# Side-chain preferences of an antibody Fv modelled against homoserine dehydrogenase

The target is homoserine dehydrogenase from Pseudomonadota: MTVVKSVSIADIAIVGLGDVGTRFLEEMLRLKDRGIRIVSVAETEDTPGRRLAAEQGIPLKTLDEIVAKGHTVDVIFDLTGSLSLRRMLREKMIETGNRHTIIAPETMARLLWAVVTDEVLDDAGHVRGY

The starting antibody Fv is: VH: QVQLVQSGAEVKKPGASVKVSCKASGYDFTDRAINWVRQATGQGLEWMGWIKPKNGNTGYAQKFQGRVTMTRNTSISTAYMELSSLRSEDTAVYYCARTLFPTRVDAFAYWGQGTTVTVSS VL: QSVLTQPPSVSAAPGQKVTISCSGSSSELVRARISWYQQLPGTAPKLLIYDNNHRASGIPDRFSGSKSGTSATLGITGLQTGDEADYYCGTRLPRGKKENVFGGGTKLTVL

Predicted complex (target, then binder):
């Protein structure tokens, strides 16, 4: 794959910046030079991940705002662990007619983590030390 | 502006203990791990361990396991490193350092000014 | 002692380019994320490079990092007398231990 400096190959949003979401954000920030752009994050609590996103200039959005962007967001990583939030996201996608955006579960994020870091998410020292 | 300010120089006898403090400012103290690194005169950097201030969890270098204790007081944004059973070989400058990212314990982006500990009889 | 091996010293003239190597002792370090630190005489270390090739905030682009296999390299172009310092590589060890380690350090002399 050829990296294109000024053009994104994937625009992603991250919903949930608890322990898992914060770690995922940290790794995705590393991939900017590979065409991955984090266009927004959603988190209701003042977590280390939310503060990191602010430091990086990544917009904090509501779920409605993220879904309303339609085809400008390729993947939403739902890292909340909430089945009710997952259902809500799906319903909002239907209501807005968004047929482009993929909602990726935590399992997908863990798989990508394993590929990117060569470590299992639960084996990172951060899990034991939070 | 992130800043780490350490306690002053210490002179100790062999067998004693020393406790060095590291006061953090300019960020939410519980957001990042604090690492401790020492350097004997004319020698390289030697990693001692880390502490995560949010929960107090630690990871110690095997060499110091049993002699080092790292603690913190979140109400005053201060980390501590205590080294017991001091020997002359423990004479060094001791640094605290903060990690770059919230969930990692590496990539030491900010460093204290260093604390000289001299162990002599 | 050191899981990471650095040459004890390197030297070059002002304006020249120099590289400093950091060799991992184990194949487990193929995926290691190497940081580089500069220590000017009498001062605390300063982060130059993290994650093999990312410059820390405020570091000029004449400092660069790279990694191939278990061997990492710090490159410094346009050498200045103020670059005369000790340089350390460091990493977090993989697998269970969660320990950090530094290389032995390289003294850069600018002649």
């Amino acid at each position: 794959m050829t990296v294109v400096k000024s053009v994104s190959i994937a625009d992603i949003a991250i919903v949930g910046l608890g322990d898992v979401g914060t770690r995922f954000l940290e790794e995705m920030l590393r991939l900017k030079d590979r065409g991955i752009r984090i266009v927004s994050v959603a988190e209701t609590e003042d977590t280390p991940g939310r503060r990191l996103a602010a430091e990086q200039g990544i917009p904090l959005k509501t779920l409605d705002e993220i879904v309303a962007k339609g085809h400008t967001v390729d993947v939403i990583f739902d890292l909340t662990g909430s089945l009710s939030l997952r259902r809500m996201l799906r319903e909002k996608m239907i209501e807005t007619g968004n047929r482009h955006t993929i909602i990726a579960p935590e399992t997908m994020a863990r798989l990508l983590w394993a590929v990117v870091t060569d470590e299992v998410l639960d084996d990172a020292g951060h899990v034991r030390g939070y | 502006q992130v800043q780490l300010v350490q306690s002053g120089a210490e002179v100790k006898k062999p067998g004693a203990s020393v406790k060095v403090s590291c006061k953090a400012s300019g960020y939410d103290f519980t957001d990042r791990a604090i690492n401790w690194v020492r350097q004997a005169t004319g020698q390289g950097l030697e990693w001692m361990g880390w502490i995560k201030p949010k929960n107090g969890n630690t990871g110690y270098a095997q060499k110091f396991q049993g002699r080092v204790t790292m603690t913190r007081n979140t109400s005053i944004s201060t980390a501590y490193m205590e080294l017991s059973s001091l020997r002359s070989e423990d004479t060094a400058v001791y640094y605290c350092a903060r990690t770059l990212f919230p969930t990692r314990v590496d990539a030491f982006a900010y460093w204290g000014q260093g604390t000289t500990v001299t162990v002599s009889s | 002692q050191s899981v990471l091996t650095q040459p004890p010293s390197v030297s070059a003239a002002p304006g020249q380019k120099v590289t400093i190597s950091c060799s991992g002792s184990s194949s487990e370090l193929v995926r290691a994320r190497i940081s580089w630190y500069q220590q000017l005489p009498g001062t605390a270390p300063k982060l130059l490079i993290y994650d093999n090739n990312h410059r820390a905030s405020g570091i000029p682009d004449r400092f660069s990092g790279s990694k191939s296999g278990t061997s990492a390299t710090l490159g410094i172009t346009g050498l200045q007398t103020g670059d005369e310092a000790d340089y350390y590589c460091g990493t977090r060890l993989p697998r269970g231990k969660k320990e950090n380690v530094f290389g032995g350090g390289t003294k850069l002399t600018v002649l």

The site comprises helical stretches around target residues 19–31, 48–56 and 114–116, together with adjoining loops. Antibody residues are labelled HC (heavy chain) or LC (light chain), and unlabelled residues belong to the target. Numbering is sequential along each chain rather than following an antibody scheme. All structures and outcomes are model predictions, untested by experiment. Each design is compared with the parent sequence, meaning the best one up to that point.

## 1. HC T103Q

HC T103, in CDR-H3, rests against T22, R23 and E26, hydrogen-bonding to E26 through both backbone and side chain. With glutamine, the design is predicted to bind far worse. No reliable binding geometry emerges, perhaps because a longer side chain cannot fit this close arrangement.

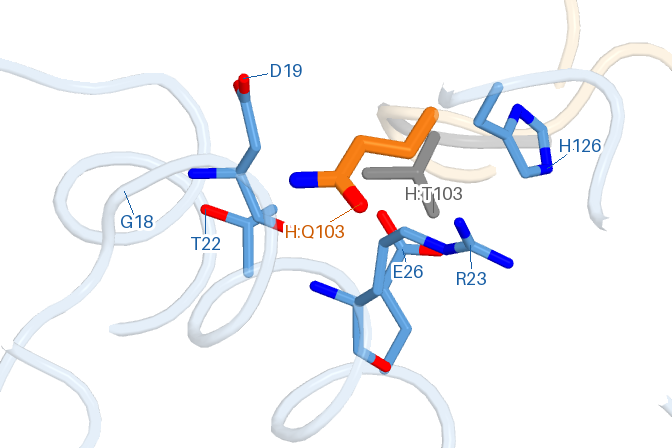
HC T103Q overlaid on the parent pose near T22, R23 and E26, with the old side chain gray, the new one orange and target residues blue. The close-ups each come from a single predicted structure, whose polar contacts are dashed; only those that persist from model to model count as bonds in the text.

## 2. HC N57K

HC N57, in CDR-H2, has no persistent target contact. The lysine variant scores about level with the parent sequence, which is retained. Lysine finds no steady partner either, which probably explains the indifference.

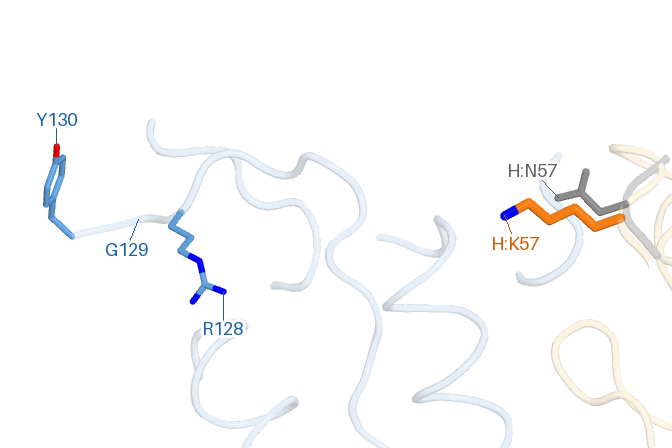
HC N57K, shown with target R128, G129 and Y130.

## 3. HC P102A

HC P102 sits in CDR-H3 among T22, E26, P48 and L52. Alanine is expected to give a much weaker binder, and the complex becomes uncertain. The proline ring plausibly both fills the space between helices and restrains the loop.

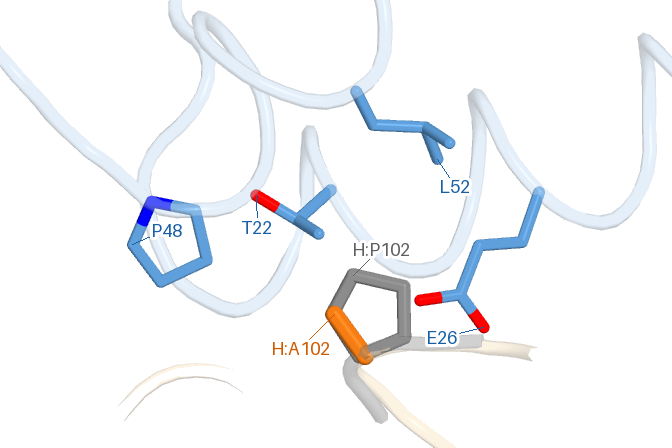
HC P102A overlaid on the parent pose, with target T22, E26, P48 and L52.

## 4. LC R33K

LC R33, in CDR-L1, forms a salt bridge with E27 and lies against the like-charged R30. Lysine scores far below the parent sequence and leaves the Fv without a dependable placement. Since charge is preserved, the loss may reflect arginine's flat guanidinium group, which can stack on another arginine.

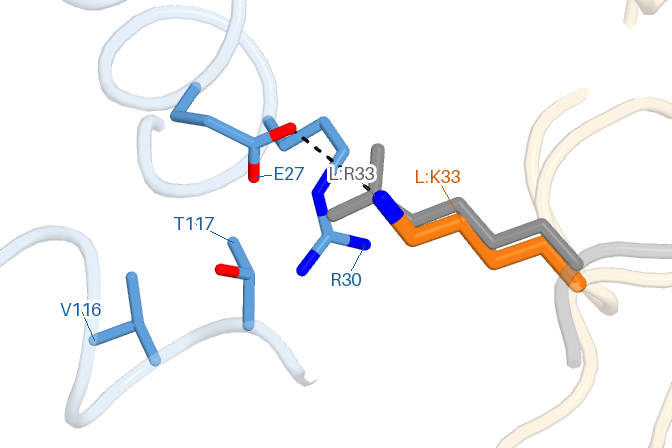
LC R33K, shown with target E27 and R30.

## 5. HC R32H

HC R32, in CDR-H1, makes a salt bridge with E55. The histidine design is predicted to bind much more weakly. Its contacts cannot be assigned reliably, but a shorter, mostly neutral side chain is unlikely to sustain that ion pair.

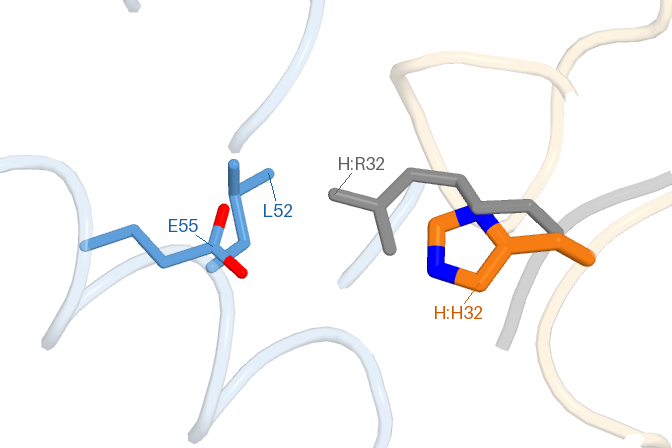
HC R32H beside target L52 and E55.

## 6. LC R33W

Tryptophan replaces the CDR-L1 arginine that pairs with E27 and leans on R30. This design is predicted to bind better and becomes the parent sequence.

The indole lies against R30, L31 and R34, and the Fv shifts. HC R104 gains packing and a backbone hydrogen bond with E26 while approaching R30. HC D28 disengages from R51, and LC R31 loses its packing against D118. A broad, neutral ring may preserve stacking without charge repulsion, although the rearrangement could also contribute.

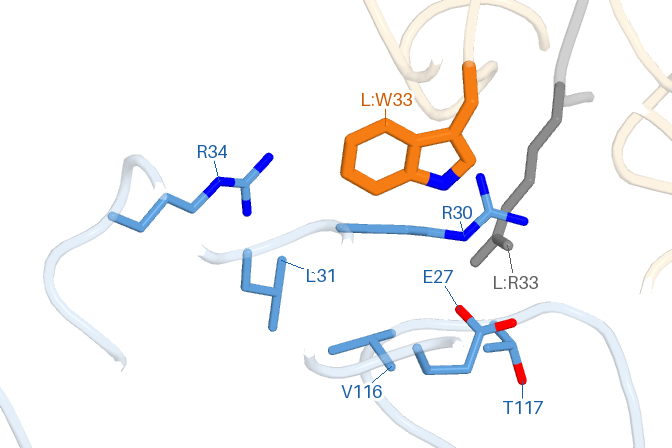
LC R33W, shown with target E27, R30, L31 and R34.

## 7. HC R104K

HC R104, in CDR-H3, now contacts E26 and R30, with its backbone hydrogen-bonded to E26. Lysine is expected to make a weaker binder. It forms a salt bridge with E27, and HC D28 pairs with R51 again, but the backbone bond and R30 packing disappear. Arginine's fit seems to matter beyond its charge.

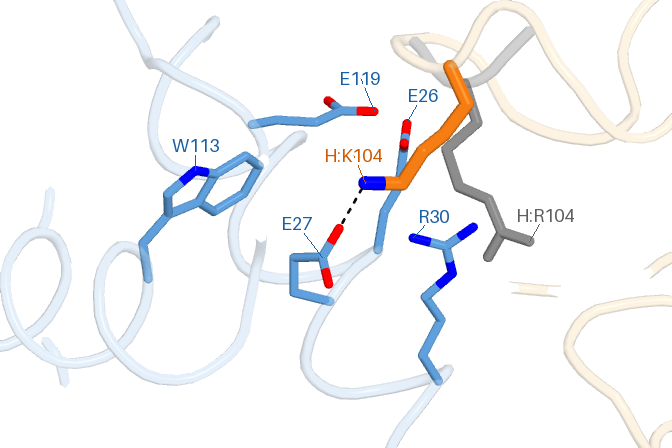
HC R104K, shown with target E26, E27 and R30.

## 8. HC R104E

This edit reverses the charge of the same arginine beside E26 and R30. The design scores far below the parent sequence, with no trustworthy model of the complex. Repulsion from E26 and E27 may outweigh any attraction to R30.

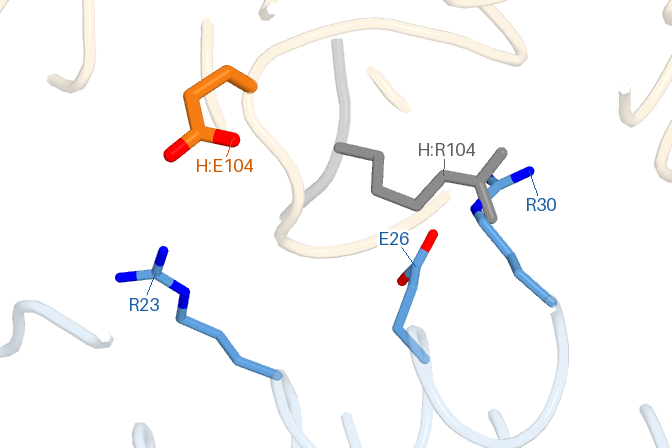
HC R104E near target R23, E26 and R30.

## 9. LC W33D

Aspartate replaces the tryptophan lying across R30, L31 and R34. The variant is predicted to bind far worse, and its placement is unresolved. Together with the lysine result, this suggests that the position needs a broad, flat surface more than either charge.

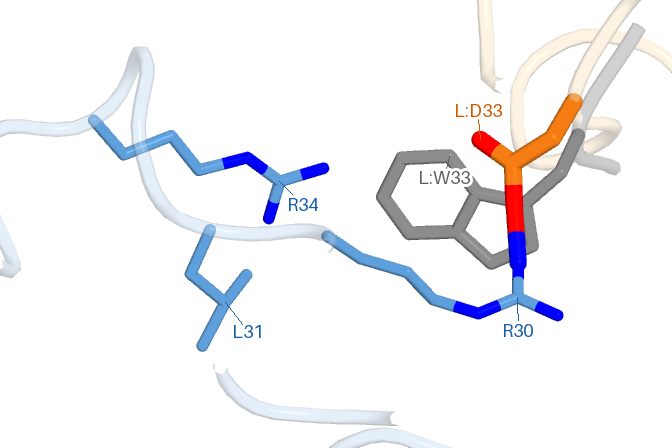
LC W33D beside target R30, L31 and R34.

## 10. LC R92Y

LC R92, in CDR-L3, forms a salt bridge with E119. With tyrosine, the Fv is predicted to bind more tightly, and the edit is carried forward.

Tyrosine only grazes E119, so its own contacts do not explain the gain. Elsewhere, LC R31 acquires hydrogen bonds to the backbone of A114 and T117, and HC D28 recovers its salt bridge with R51, while HC D106 loses one with R30. The benefit may therefore be indirect.

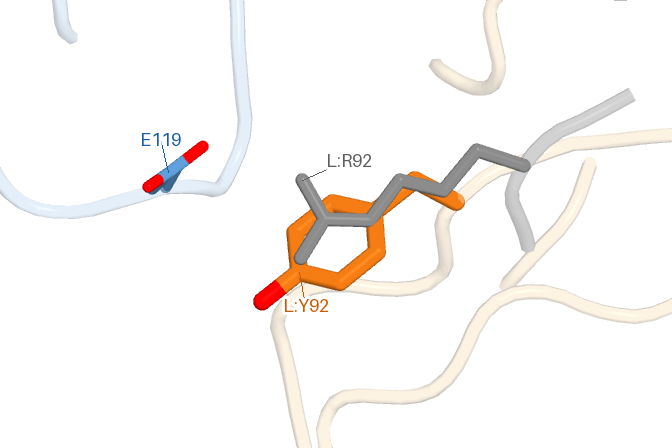
LC R92Y, shown with target E119.

## 11. LC R31E

LC R31, in CDR-L1, hydrogen-bonds to the backbone of A114, V115 and T117 and pairs with D118. The glutamate design is expected to be a much weaker binder.

Glutamate holds no steady contact, probably because it cannot donate hydrogen bonds to backbone carbonyls and is repelled by D118. CDR-H3 also loses contacts with T22, E26 and R30. New interactions of LC Y92 with Y130 and LC R95 with D118 do not compensate.

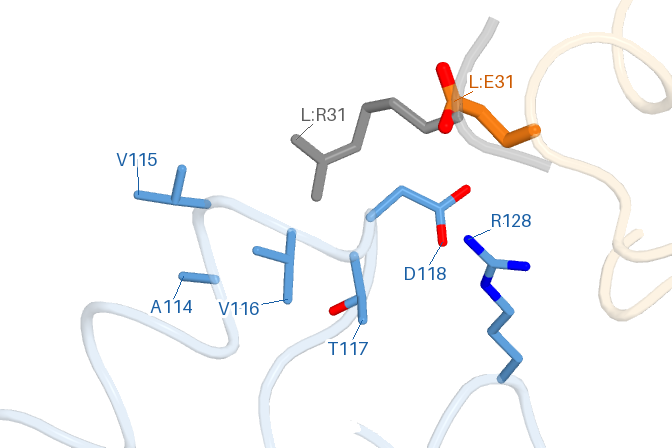
LC R31E, shown with target A114, V115, T117 and D118.

## 12. HC D28I

HC D28, in CDR-H1, is salt-bridged to R51. Isoleucine scores above the parent sequence, and the edit is kept. The new side chain rests against R51. Because HC D31 already offers that arginine a counter-charge, nonpolar contact may be worth more here than another acid.

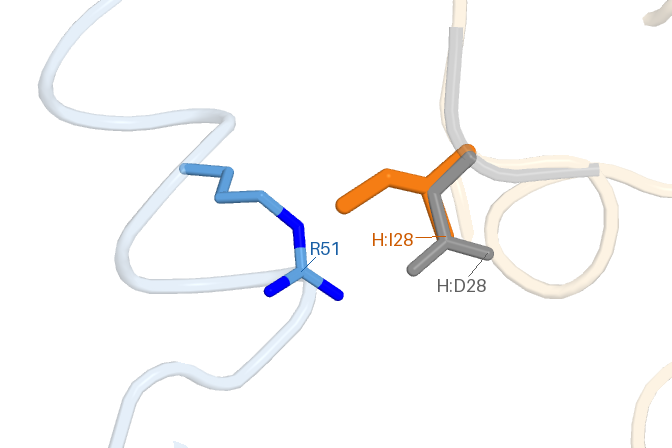
HC D28I beside target R51.

## 13. HC R104Y

Tyrosine takes the place of the CDR-H3 arginine that contacts E26 and R30. This design is predicted to bind much more weakly.

Tyrosine touches both residues and hydrogen-bonds to R30, but the backbone bond to E26 is lost and the Fv moves. HC P102 leaves E26, HC T103 leaves T22, and LC H54 loses its bond to the R30 backbone, although HC F101 reaches Q56. The rigid ring appears to unseat its neighbours.

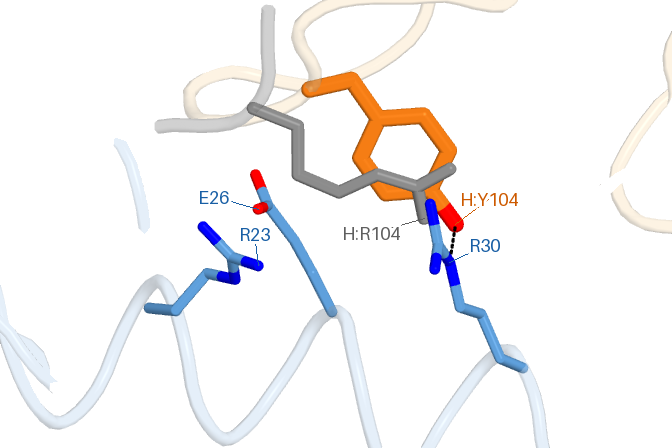
HC R104Y near target R23, E26 and R30.

## 14. HC D31W

HC D31, in CDR-H1, touches P48 and forms a salt bridge with R51. The tryptophan variant is predicted to bind worse. Its ring spreads over D46, T47, P48 and R51, but HC I28 loses R51, and HC R104 and LC H54 lose contacts with R30. The added surface apparently cannot repay these losses and that of the ion pair.

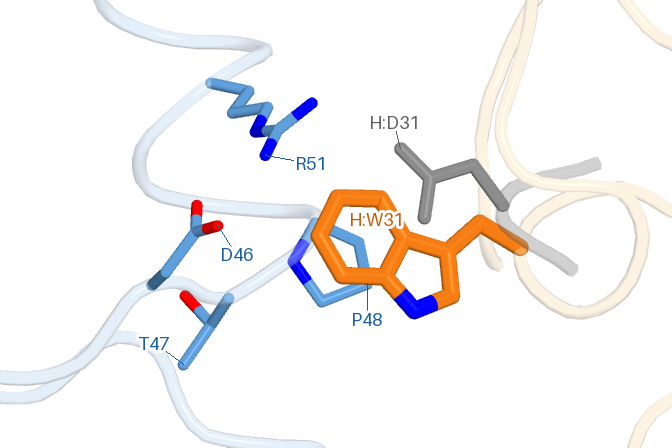
HC D31W, shown with target D46, T47, P48 and R51.

## 15. HC R104H

Histidine is substituted for the arginine lying along E26 and R30. The design scores far below the parent sequence.

Histidine keeps the packing and backbone bond and adds a hydrogen bond to E27. HC D106 regains R30 and LC W33 regains L31, whereas LC H54 parts from R30 and D33, and LC R31 loses packing against D118. These light-chain losses may contribute, but the contacts do not fully explain so large a drop.

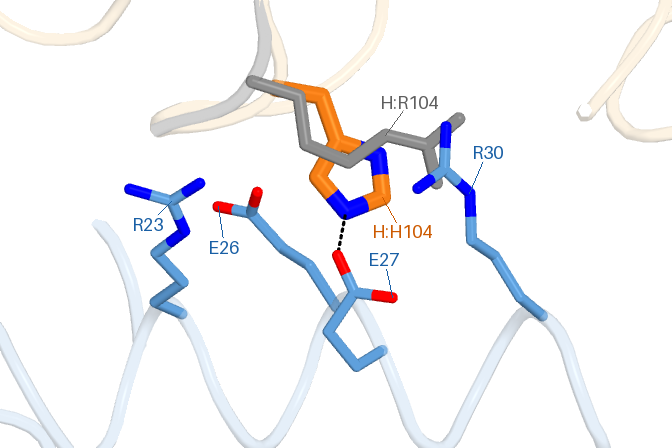
HC R104H among target R23, E26, E27 and R30.

## 16. HC R104N

Asparagine puts a short amide in place of the same arginine at E26 and R30. The result is expected to be a weaker binder, so the parent sequence stands.

Asparagine keeps the backbone bond and hydrogen-bonds to R23, E26 and E27, but no longer reaches R30. HC D106 and LC W33 again recover contacts, while HC T103 loses T22 and LC H54 loses R30 and D33. Extra local hydrogen bonds seem not to replace arginine's reach.

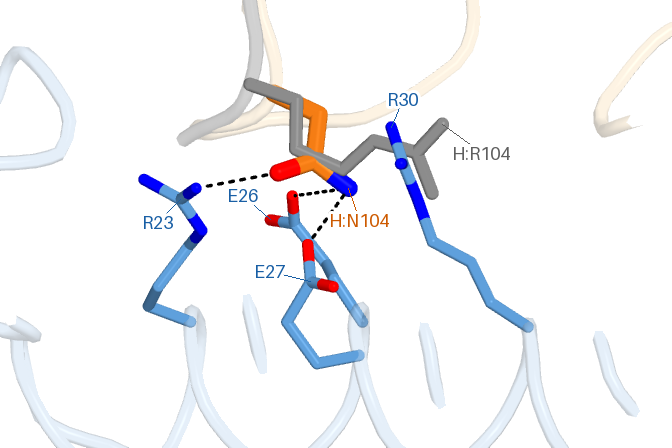
HC R104N among target R23, E26, E27 and R30.

## What the predictions favor

The best design carries HC D28I + LC R33W + LC R92Y and is predicted to bind far better than the start, with a confidently modelled interface. Its sequence is: VH: QVQLVQSGAEVKKPGASVKVSCKASGYIFTDRAINWVRQATGQGLEWMGWIKPKNGNTGYAQKFQGRVTMTRNTSISTAYMELSSLRSEDTAVYYCARTLFPTRVDAFAYWGQGTTVTVSS VL: QSVLTQPPSVSAAPGQKVTISCSGSSSELVRAWISWYQQLPGTAPKLLIYDNNHRASGIPDRFSGSKSGTSATLGITGLQTGDEADYYCGTYLPRGKKENVFGGGTKLTVL

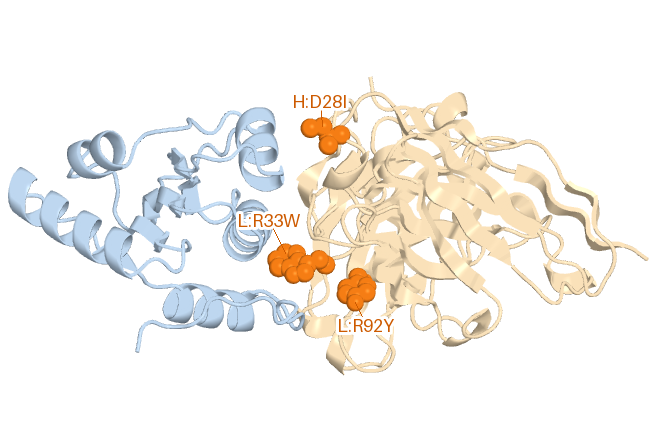
The final complex, with the target pale blue, the binder pale orange and side chains that differ from the start as orange spheres.

At the centre, the predictions favor a closely fitted CDR-H3. HC F101 and HC P102 supply rings against E26 and L52, although the phenylalanine was never varied. HC T103 offers a compact hydrogen-bonding side chain to E26, and HC R104 spans E26 and R30 with an arginine that outscores every replacement tried.

On one flank, the models prefer complementary charges, with HC D31 facing R51 and HC R32 facing E55, supported by nonpolar HC I28. On the other, they prefer a broad aromatic at LC 33, which finally lies against R30 and V116, and a positively charged hydrogen-bond donor at LC 31 for the A114–D118 segment. Tyrosine is favored over arginine at LC 92, possibly indirectly.

The predictions argue against acids at LC 31, LC 33 and HC 104, rings at HC 31, HC 32 and HC 104, removing the proline at HC 102, and lengthening HC 103. Lysine is a poor substitute for arginine at both positions tried. Overall, this target appears to reward side chains that keep the whole interface seated more than those that simply add a local salt bridge or hydrogen bond.